# Fitting a nanobody to an archaeal thioredoxin-like protein

The surface this nanobody covers is a helix bearing both hydrophobic and charged side chains, together with neighbouring strands and loops. It belongs to a thioredoxin-like fold domain-containing protein from a Heimdallarchaeota archaeon.

Target: MKKPKVEVFSPVGVCGCSFATWIDNVWDILMKYKDYLEIESLTSDSSRAHKLGVGGQTVVINGESIPVFLLEQTLLKLLGKTLPIGDVL

Starting nanobody: EVQLQASGGGLVQAGGSLRLSCAASRSTSSIRLWGWYRQAPGKQRELVASIMSNGAKRYPDSVKGRFAISRDNAENTVYLQMNSLKPEDTAVYYCNTVTSEFQEFWGQGTQVTVSS

Computed backbone of the complex, before any changes:
């Protein structure tokens, strides 16, 4: 069974406070589903980032940038699961 | 690069206990998830415990209440306390880490054998 591929693009060089908050949120969501996902970490200067036209602070699934507030529901949809409200663990 | 050394396995009678240790090769504040997995011959590797840097712990139902994961921040070491062991717990146990950069590292494993 093919695991969904999730690409996480980080900025090169200096990280700001907004990136630290953003990456923490992304990380916490992705690790709930770690065993069901293929996660790849890339930089904004990678050939892959250039091809997709994305910069740092970006999560891409199936070629589409996914904002963090939609990330978990997007993952659940791809995995064919429903997340019960209030029962994340 | 993080190198992981798992130890503490052995032979134990059913109902017994073991404590596994996994030490990282260096102090790494970037490790955000520690995990224990097990794999018996001919079976898929499965998660048996994990702990996040925020203290959140996860166990599958098959070991919940019997296994406990803990972390010693000062020694870059994670432990797995295994109680009430059953023959079905027989496997090679691997420790695993994931960094804030989503890099995953695995230990070489330690054999746990539970006799009936």
């Amino acid at each position: 069974m093919k695991k969904p591929k999730v690409e996480v693009f980080s900025p090169v060089g200096v990280c700001g406070c907004s990136f630290a908050t953003w990456i923490d949120n992304v990380w916490d969501i992705l690790m709930k589903y770690k065993d069901y996902l293929e996660i790849e970490s890339l930089t904004s200067d990678s050939s892959r980032a250039h091809k997709l036209g994305v910069g740092g602070q970006t999560v891409v699934i199936n070629g589409e940038s996914i904002p963090v507030f939609l990330l978990e529901q997007t993952l659940l949809k791809l995995l064919g699961k429903t997340l019960p409200i209030g029962d994340v663990l | 690069e993080v190198q992981l050394q798992a130890s503490g396995g052995g032979l134990v009678q059913a109902g017994g206990s073991l404590r596994l240790s996994c030490a990282a090769s260096r102090s790494t504040s970037s490790i955000r998830l520690w995990g224990w997995y097990r794999q018996a011959p001919g079976k898929q590797r499965e998660l048996v415990a994990s702990i996040m840097s925020n203290g959140a712990k996860r166990y599958p139902d098959s070991v919940k209440g019997r296994f406990a994961i803990s972390r010693d921040n000062a020694e870059n070491t994670v432990y797995l306390q295994m109680n009430s062991l059953k023959p079905e717990d027989t496997a090679v146990y691997y420790c695993n880490t994931v960094t804030s950069e989503f890099q995953e590292f695995w230990g070489q494993g330690t054999q746990v054998t539970v006799s009936s």

All structures and outcomes here are model predictions, and experiments might disagree. Each variant mutates the incumbent, the best binder so far, and is compared with it. Numbering runs sequentially along each chain, not by an antibody scheme.

## 1. N96G

Binder Asn96, in CDR3, only grazes target Lys34. Is binding impaired by N96G?

Prediction: Yes, severely. No reliable pose emerges. So faint a contact hardly explains this, but glycine may loosen the base of the loop.

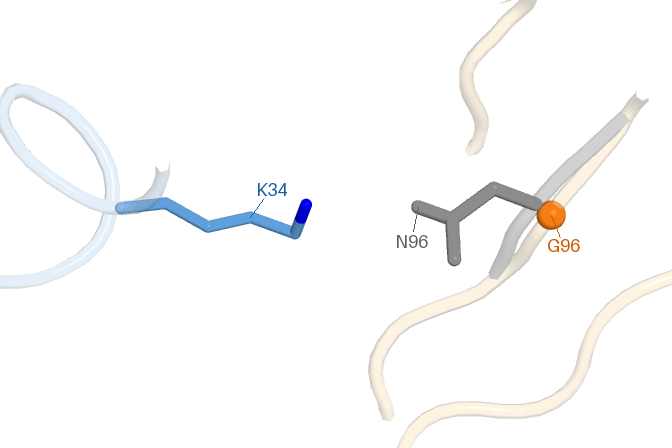
N96G overlaid near target Lys34, with the old residue gray, the new orange and the target's blue. Dashes in these pictures mark polar contacts in a single prediction; the text counts only contacts that most of the models share.

## 2. L33Y

Binder Leu33, in CDR1, rests against target Trp27 and Lys34. Does L33Y damage the interface?

Prediction: No, it likely benefits binding, and this becomes the incumbent. Tyrosine keeps both contacts and adds target Met31, probably because its ring covers more of the helix. Elsewhere, binder Arg58 gains a hydrogen bond to the backbone of target Lys32, while binder Val98 leaves target Trp27.

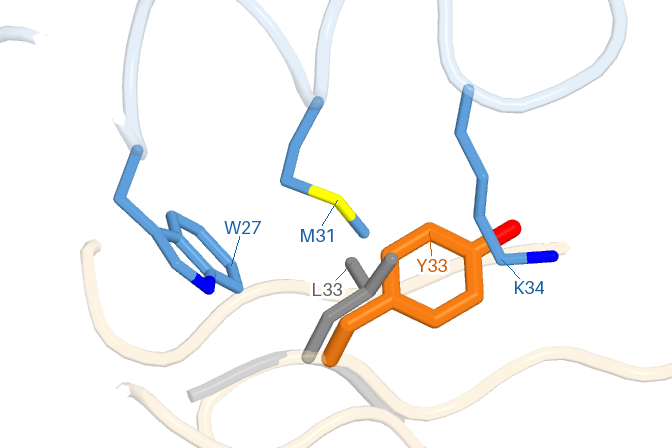
L33Y with target Trp27, Met31 and Lys34.

## 3. R58W and T99Y

Binder Arg58 forms a salt bridge with target Asp35 and hydrogen-bonds to the target backbone at Lys32 and Asp87. Binder Thr99 makes a backbone hydrogen bond with target Trp27. How do R58W and T99Y affect complex formation?

Prediction: It is disfavoured. Trp58 finds no steady partner, and Tyr99 only brushes target Trp27. The lost polar bonds probably outweigh contacts gained elsewhere, though neither mutation is tested alone.

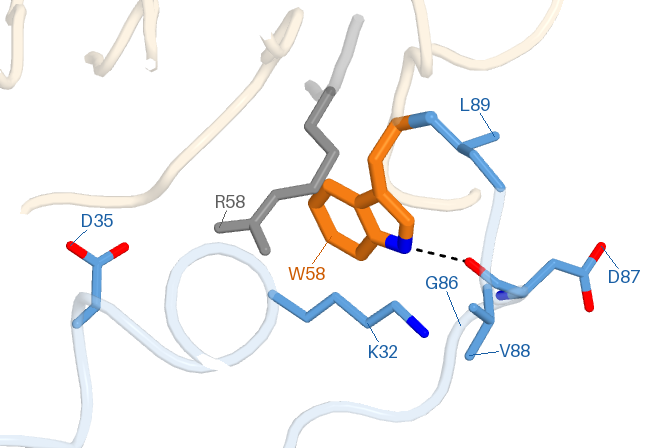
R58W with target residues including Lys32, Asp35 and Asp87.

## 4. M52L

Binder Met52, in CDR2, lies against target Trp27. Does M52L improve recognition?

Prediction: No, recognition is about the same, so the incumbent stays. Leucine keeps that contact, suggesting that either hydrophobic side chain suits the ring.

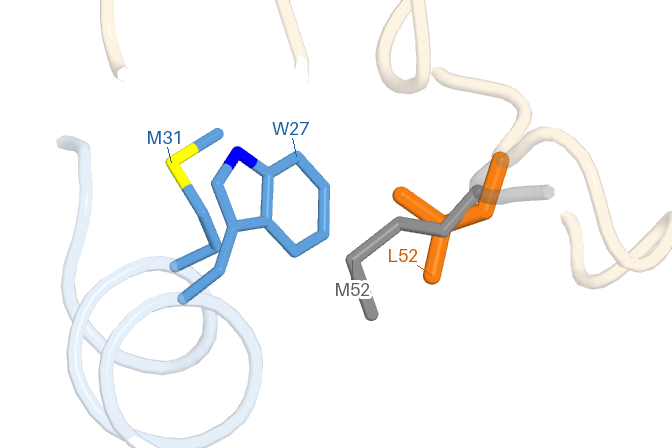
M52L with target Trp27 and Met31.

## 5. F102H

Binder Phe102, in CDR3, nestles among target Val8, Trp27, Leu30, Met31 and Ile39. Is F102H worse at binding than the incumbent?

Prediction: Yes, far worse. The binder cannot be placed with confidence. Histidine retains a ring, but its polar nitrogens probably suit this greasy pocket poorly.

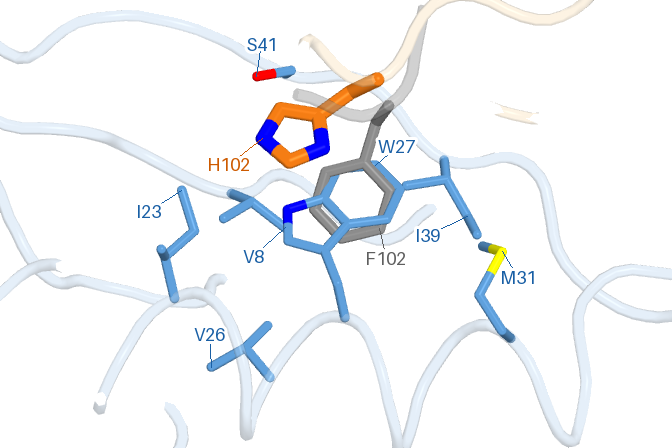
F102H with target residues including Val8, Trp27, Met31 and Ile39.

## 6. S100H and F102R

Binder Ser100 skims target Ile23 and Trp27, while binder Phe102 occupies the hydrophobic pocket. Is binding impaired by S100H with F102R?

Prediction: Yes, greatly, and no dependable pose results. Burying arginine's charge is a plausible cause, although the histidine may contribute.

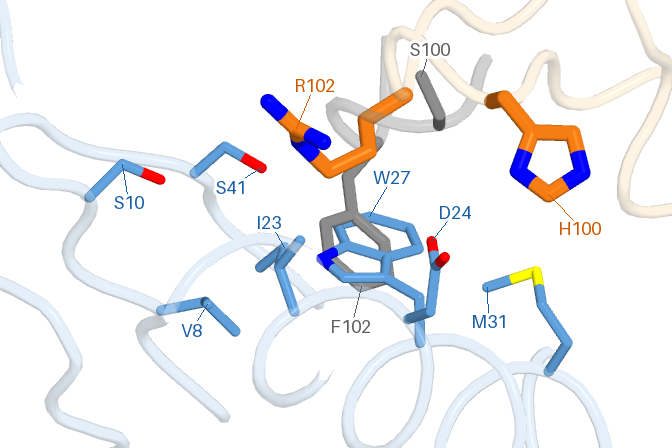
S100H and F102R with target residues including Val8, Ile23 and Trp27.

## 7. A56K and E104D

Binder Ala56, in CDR2, has no steady target contact, and binder Glu104, in CDR3, pairs with target Lys34. Do A56K and E104D damage the interface?

Prediction: No, binding likely benefits, and both are carried forward. Lys56 lies against target Asp28 and forms a salt bridge with it, while Asp104 keeps the bridge to target Lys34. The pose shifts: binder Arg58 replaces binder Arg32 at Asp28, and binder Tyr37 loses its hydrogen bonds to the target. The new charge pairing may explain the gain, but neither mutation is isolated.

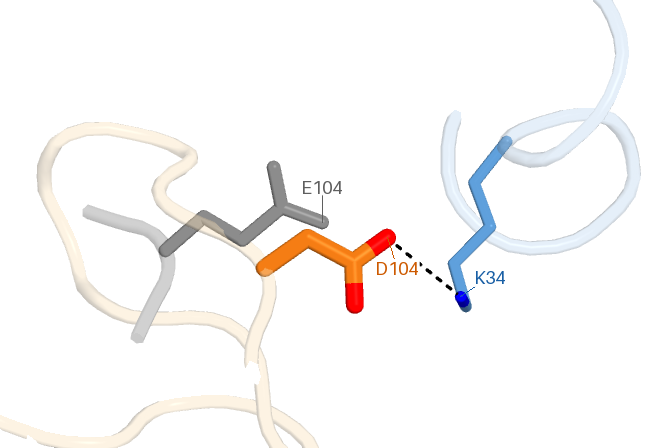
E104D with target Lys34.

## 8. Y33R and N54D

Binder Tyr33 covers target Trp27, Met31 and Lys34, and binder Asn54, in CDR2, just reaches target Asp24. What do Y33R and N54D do to complex formation?

Prediction: It is strongly disfavoured, leaving no credible pose. Either could bring repulsion, arginine near target Lys34 and aspartate near target Asp24, and the aromatic ring is gone too.

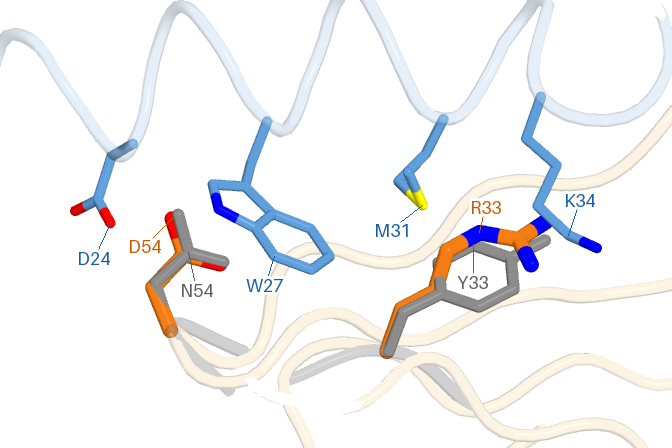
Y33R and N54D overlaid near target Asp24, Trp27, Met31 and Lys34.

## 9. F102W

Binder Phe102 now touches target Ser41 as well as its hydrophobic pocket. Does F102W improve recognition?

Prediction: No, recognition worsens. Tryptophan keeps every partner and adds target Val26, so the contacts don't explain the loss. The larger ring may fit less comfortably.

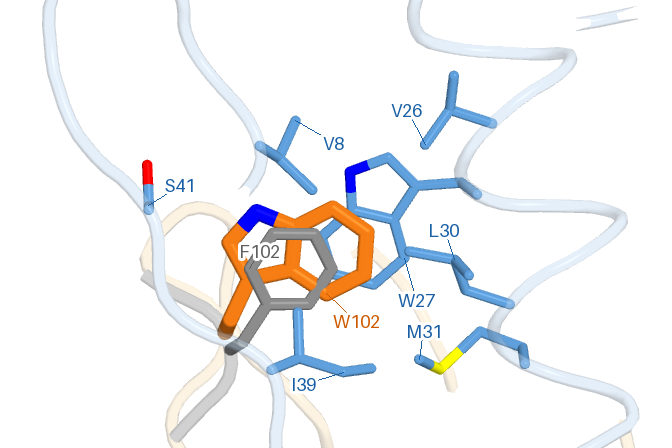
F102W with target residues including Val26, Trp27, Leu30 and Ile39.

## 10. M52L and S100E

Binder Met52 leans on target Trp27 and Asp28, and binder Ser100 grazes target Trp27 and Ser41. Is the variant with M52L and S100E worse at binding than the incumbent?

Prediction: No, it's better, and both mutations stay. The contacts are unchanged and offer no explanation. M52L alone is neutral in variant 4, but that precedes the pose shift, so S100E cannot take sole credit.

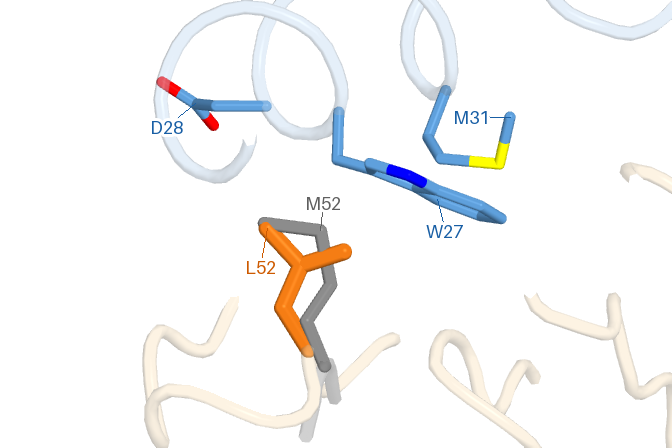
M52L with target Trp27, Asp28 and Met31.

## 11. R58I

Binder Arg58, in CDR2, bridges to target Asp28 and lies against target Lys32 despite their like charges. Is binding impaired by R58I?

Prediction: Yes, heavily. Isoleucine merely brushes target Val88 and Leu89, and binder Leu52, Asn54 and Lys56 all lose some packing. Arginine's salt bridge probably helps hold the whole loop against the helix.

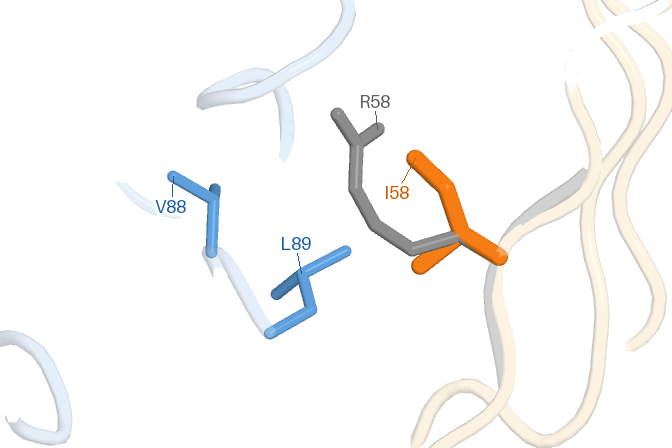
R58I near target Val88 and Leu89, with the earlier binder overlaid on the new pose.

## 12. L52W and F102V

Binder Leu52 contacts target Trp27 and Asp28, while binder Phe102 fills its pocket. Do L52W and F102V damage the interface?

Prediction: Yes, binding likely suffers badly, with no trustworthy pose. Valine probably underfills the pocket and tryptophan may crowd the helix, but their effects cannot be separated.

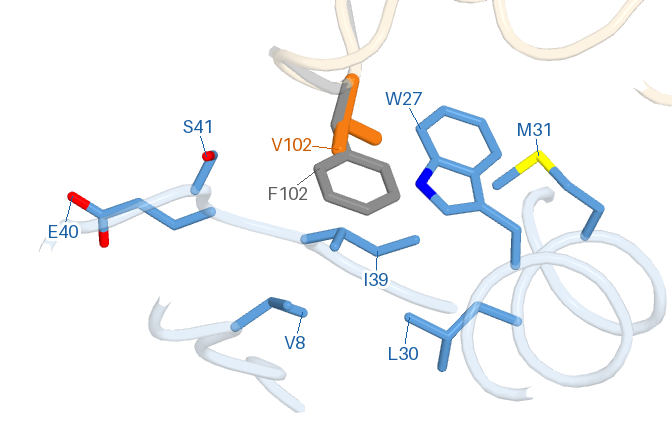
F102V overlaid near target residues including Val8, Trp27, Leu30 and Ile39.

## 13. K56Y and R58K

Binder Lys56 and Arg58 both form salt bridges with target Asp28. How does complex formation respond to K56Y and R58K?

Prediction: It is sharply disfavoured, and the binder's placement becomes uncertain. Tyrosine removes a positive charge, and lysine may lack the reach of arginine.

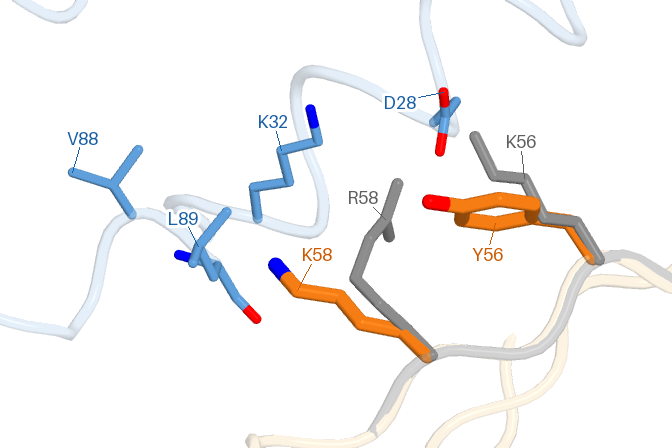
K56Y and R58K overlaid near target Asp28, Lys32, Val88 and Leu89.

## 14. N96Y

Binder Asn96 now hydrogen-bonds to target Lys34. Does N96Y improve recognition?

Prediction: No, recognition is far worse, without a convincing pose. Since glycine also fares badly, this position may need asparagine's modest size and polar amide.

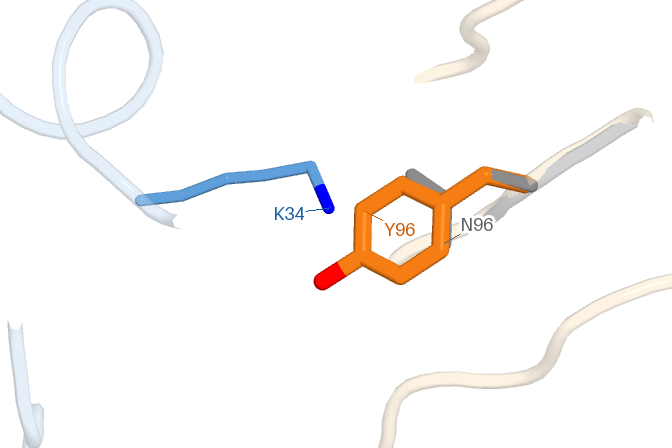
N96Y overlaid near target Lys34.

## 15. N54D and T99Y

Binder Asn54 sits against target Asp24, and binder Thr99 lightly touches target Trp27. Is N54D with T99Y worse at binding than the incumbent?

Prediction: Yes, much worse, with no reliable arrangement. Repulsion from target Asp24 is plausible, as is crowding by tyrosine. Each mutation appears in an earlier losing pair, but never alone.

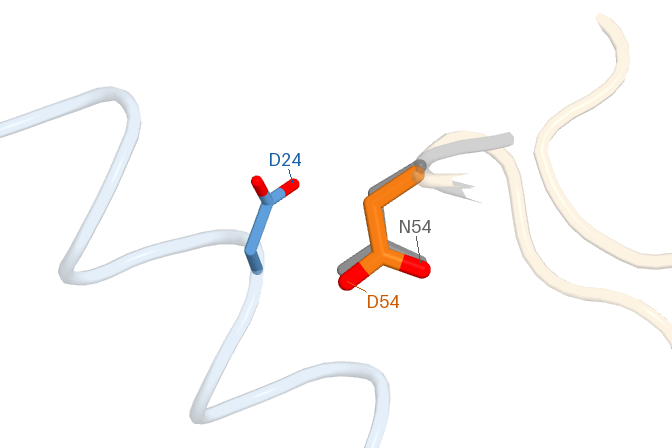
N54D overlaid near target Asp24.

## 16. L52F

Binder Leu52 rests on target Trp27 and Asp28. Is binding impaired by L52F?

Prediction: No, it's preserved, though the incumbent stays. Phenylalanine also reaches target Met31, and binder Asn54 now hydrogen-bonds to target Asp24, but binder Asp104 approaches the like-charged target Asp35. Gains and costs may cancel.

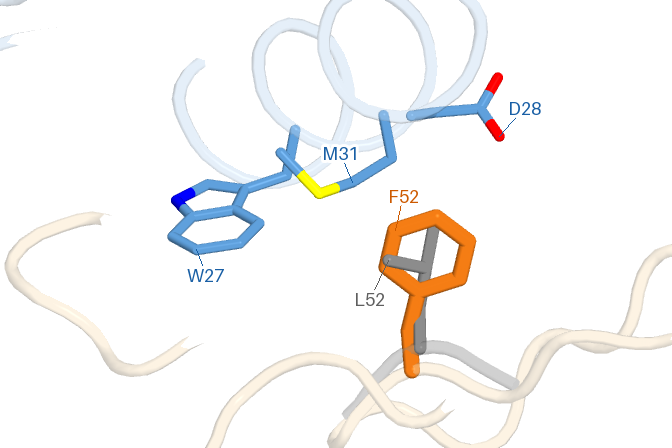
L52F with target Trp27, Asp28 and Met31.

## 17. Y33L

Binder Tyr33 spans target Trp27, Met31 and Lys34. Does the reversion Y33L damage the interface?

Prediction: Yes, binding likely suffers greatly. No dependable pose remains, although the starting design docks with leucine here. The shifted interface may rely more heavily on tyrosine's broad ring.

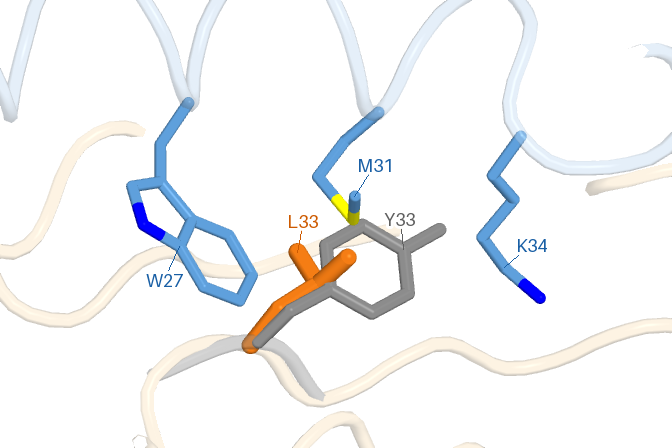
Y33L overlaid near target Trp27, Met31 and Lys34.

## 18. K56R and E101T

Binder Lys56 pairs with target Asp28, and binder Glu101, in CDR3, skims target Ser41. What happens to complex formation with K56R and E101T?

Prediction: It is disfavoured. Arginine keeps the salt bridge and threonine the glancing touch, so the contacts leave this result unexplained.

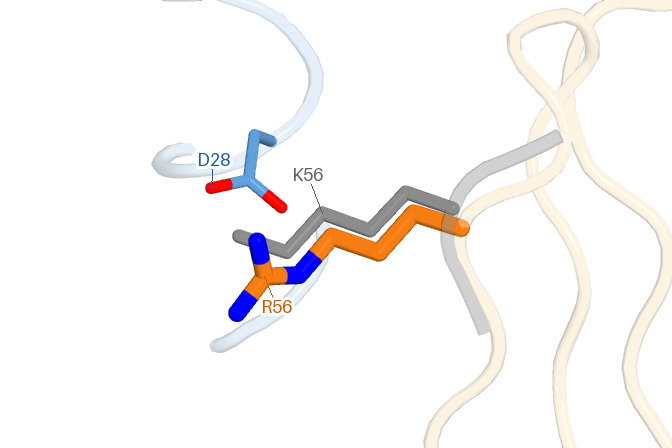
K56R with target Asp28.

## 19. R32T and L52H

Binder Arg32, in CDR1, bridges to target Asp24 and lies on target Trp27. Binder Leu52 touches target Trp27 and Asp28. Do R32T and L52H improve recognition?

Prediction: No, it worsens drastically, and no clear pose emerges. Threonine cannot form the salt bridge, and histidine may be too polar beside the target's tryptophan. Either could be responsible.

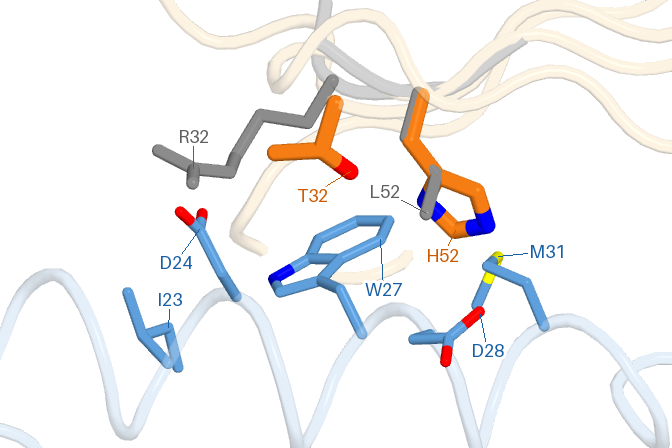
R32T and L52H overlaid near target residues including Asp24, Trp27 and Asp28.

## What this target wants

The best design is variant 10, carrying L33Y, M52L, A56K, S100E and E104D. It is predicted to bind far better than the starting nanobody, with moderate confidence in the modelled interface.

Final nanobody: EVQLQASGGGLVQAGGSLRLSCAASRSTSSIRYWGWYRQAPGKQRELVASILSNGKKRYPDSVKGRFAISRDNAENTVYLQMNSLKPEDTAVYYCNTVTEEFQDFWGQGTQVTVSS

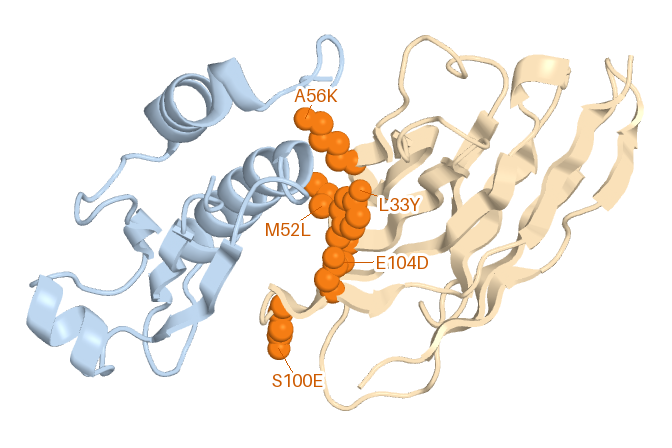
The final complex, with the target pale blue, the binder pale orange and the mutated side chains as orange spheres.

The predictions favour a hydrophobic centre around target Trp27 and Met31. On the binder, that means Phe102 in the pocket, Tyr33 across the helix and Val98 alongside. Position 52 is more forgiving, accepting methionine, leucine or phenylalanine.

Around that centre, they favour complementary polar groups: binder Lys56 and Arg58 at target Asp28, binder Arg32 and neutral Asn54 at target Asp24, and binder Asn96 and an acidic residue 104 at target Lys34. The binder's framework Arg45 also pairs with target Asp35, though no variant tests it.

They argue against a more polar or larger ring at binder position 102, leucine at 33, hydrophobic replacements for Arg58, and glycine or tyrosine at 96. On the weaker evidence of paired mutations, they also disfavour arginine or valine at 102 and an acid at 54.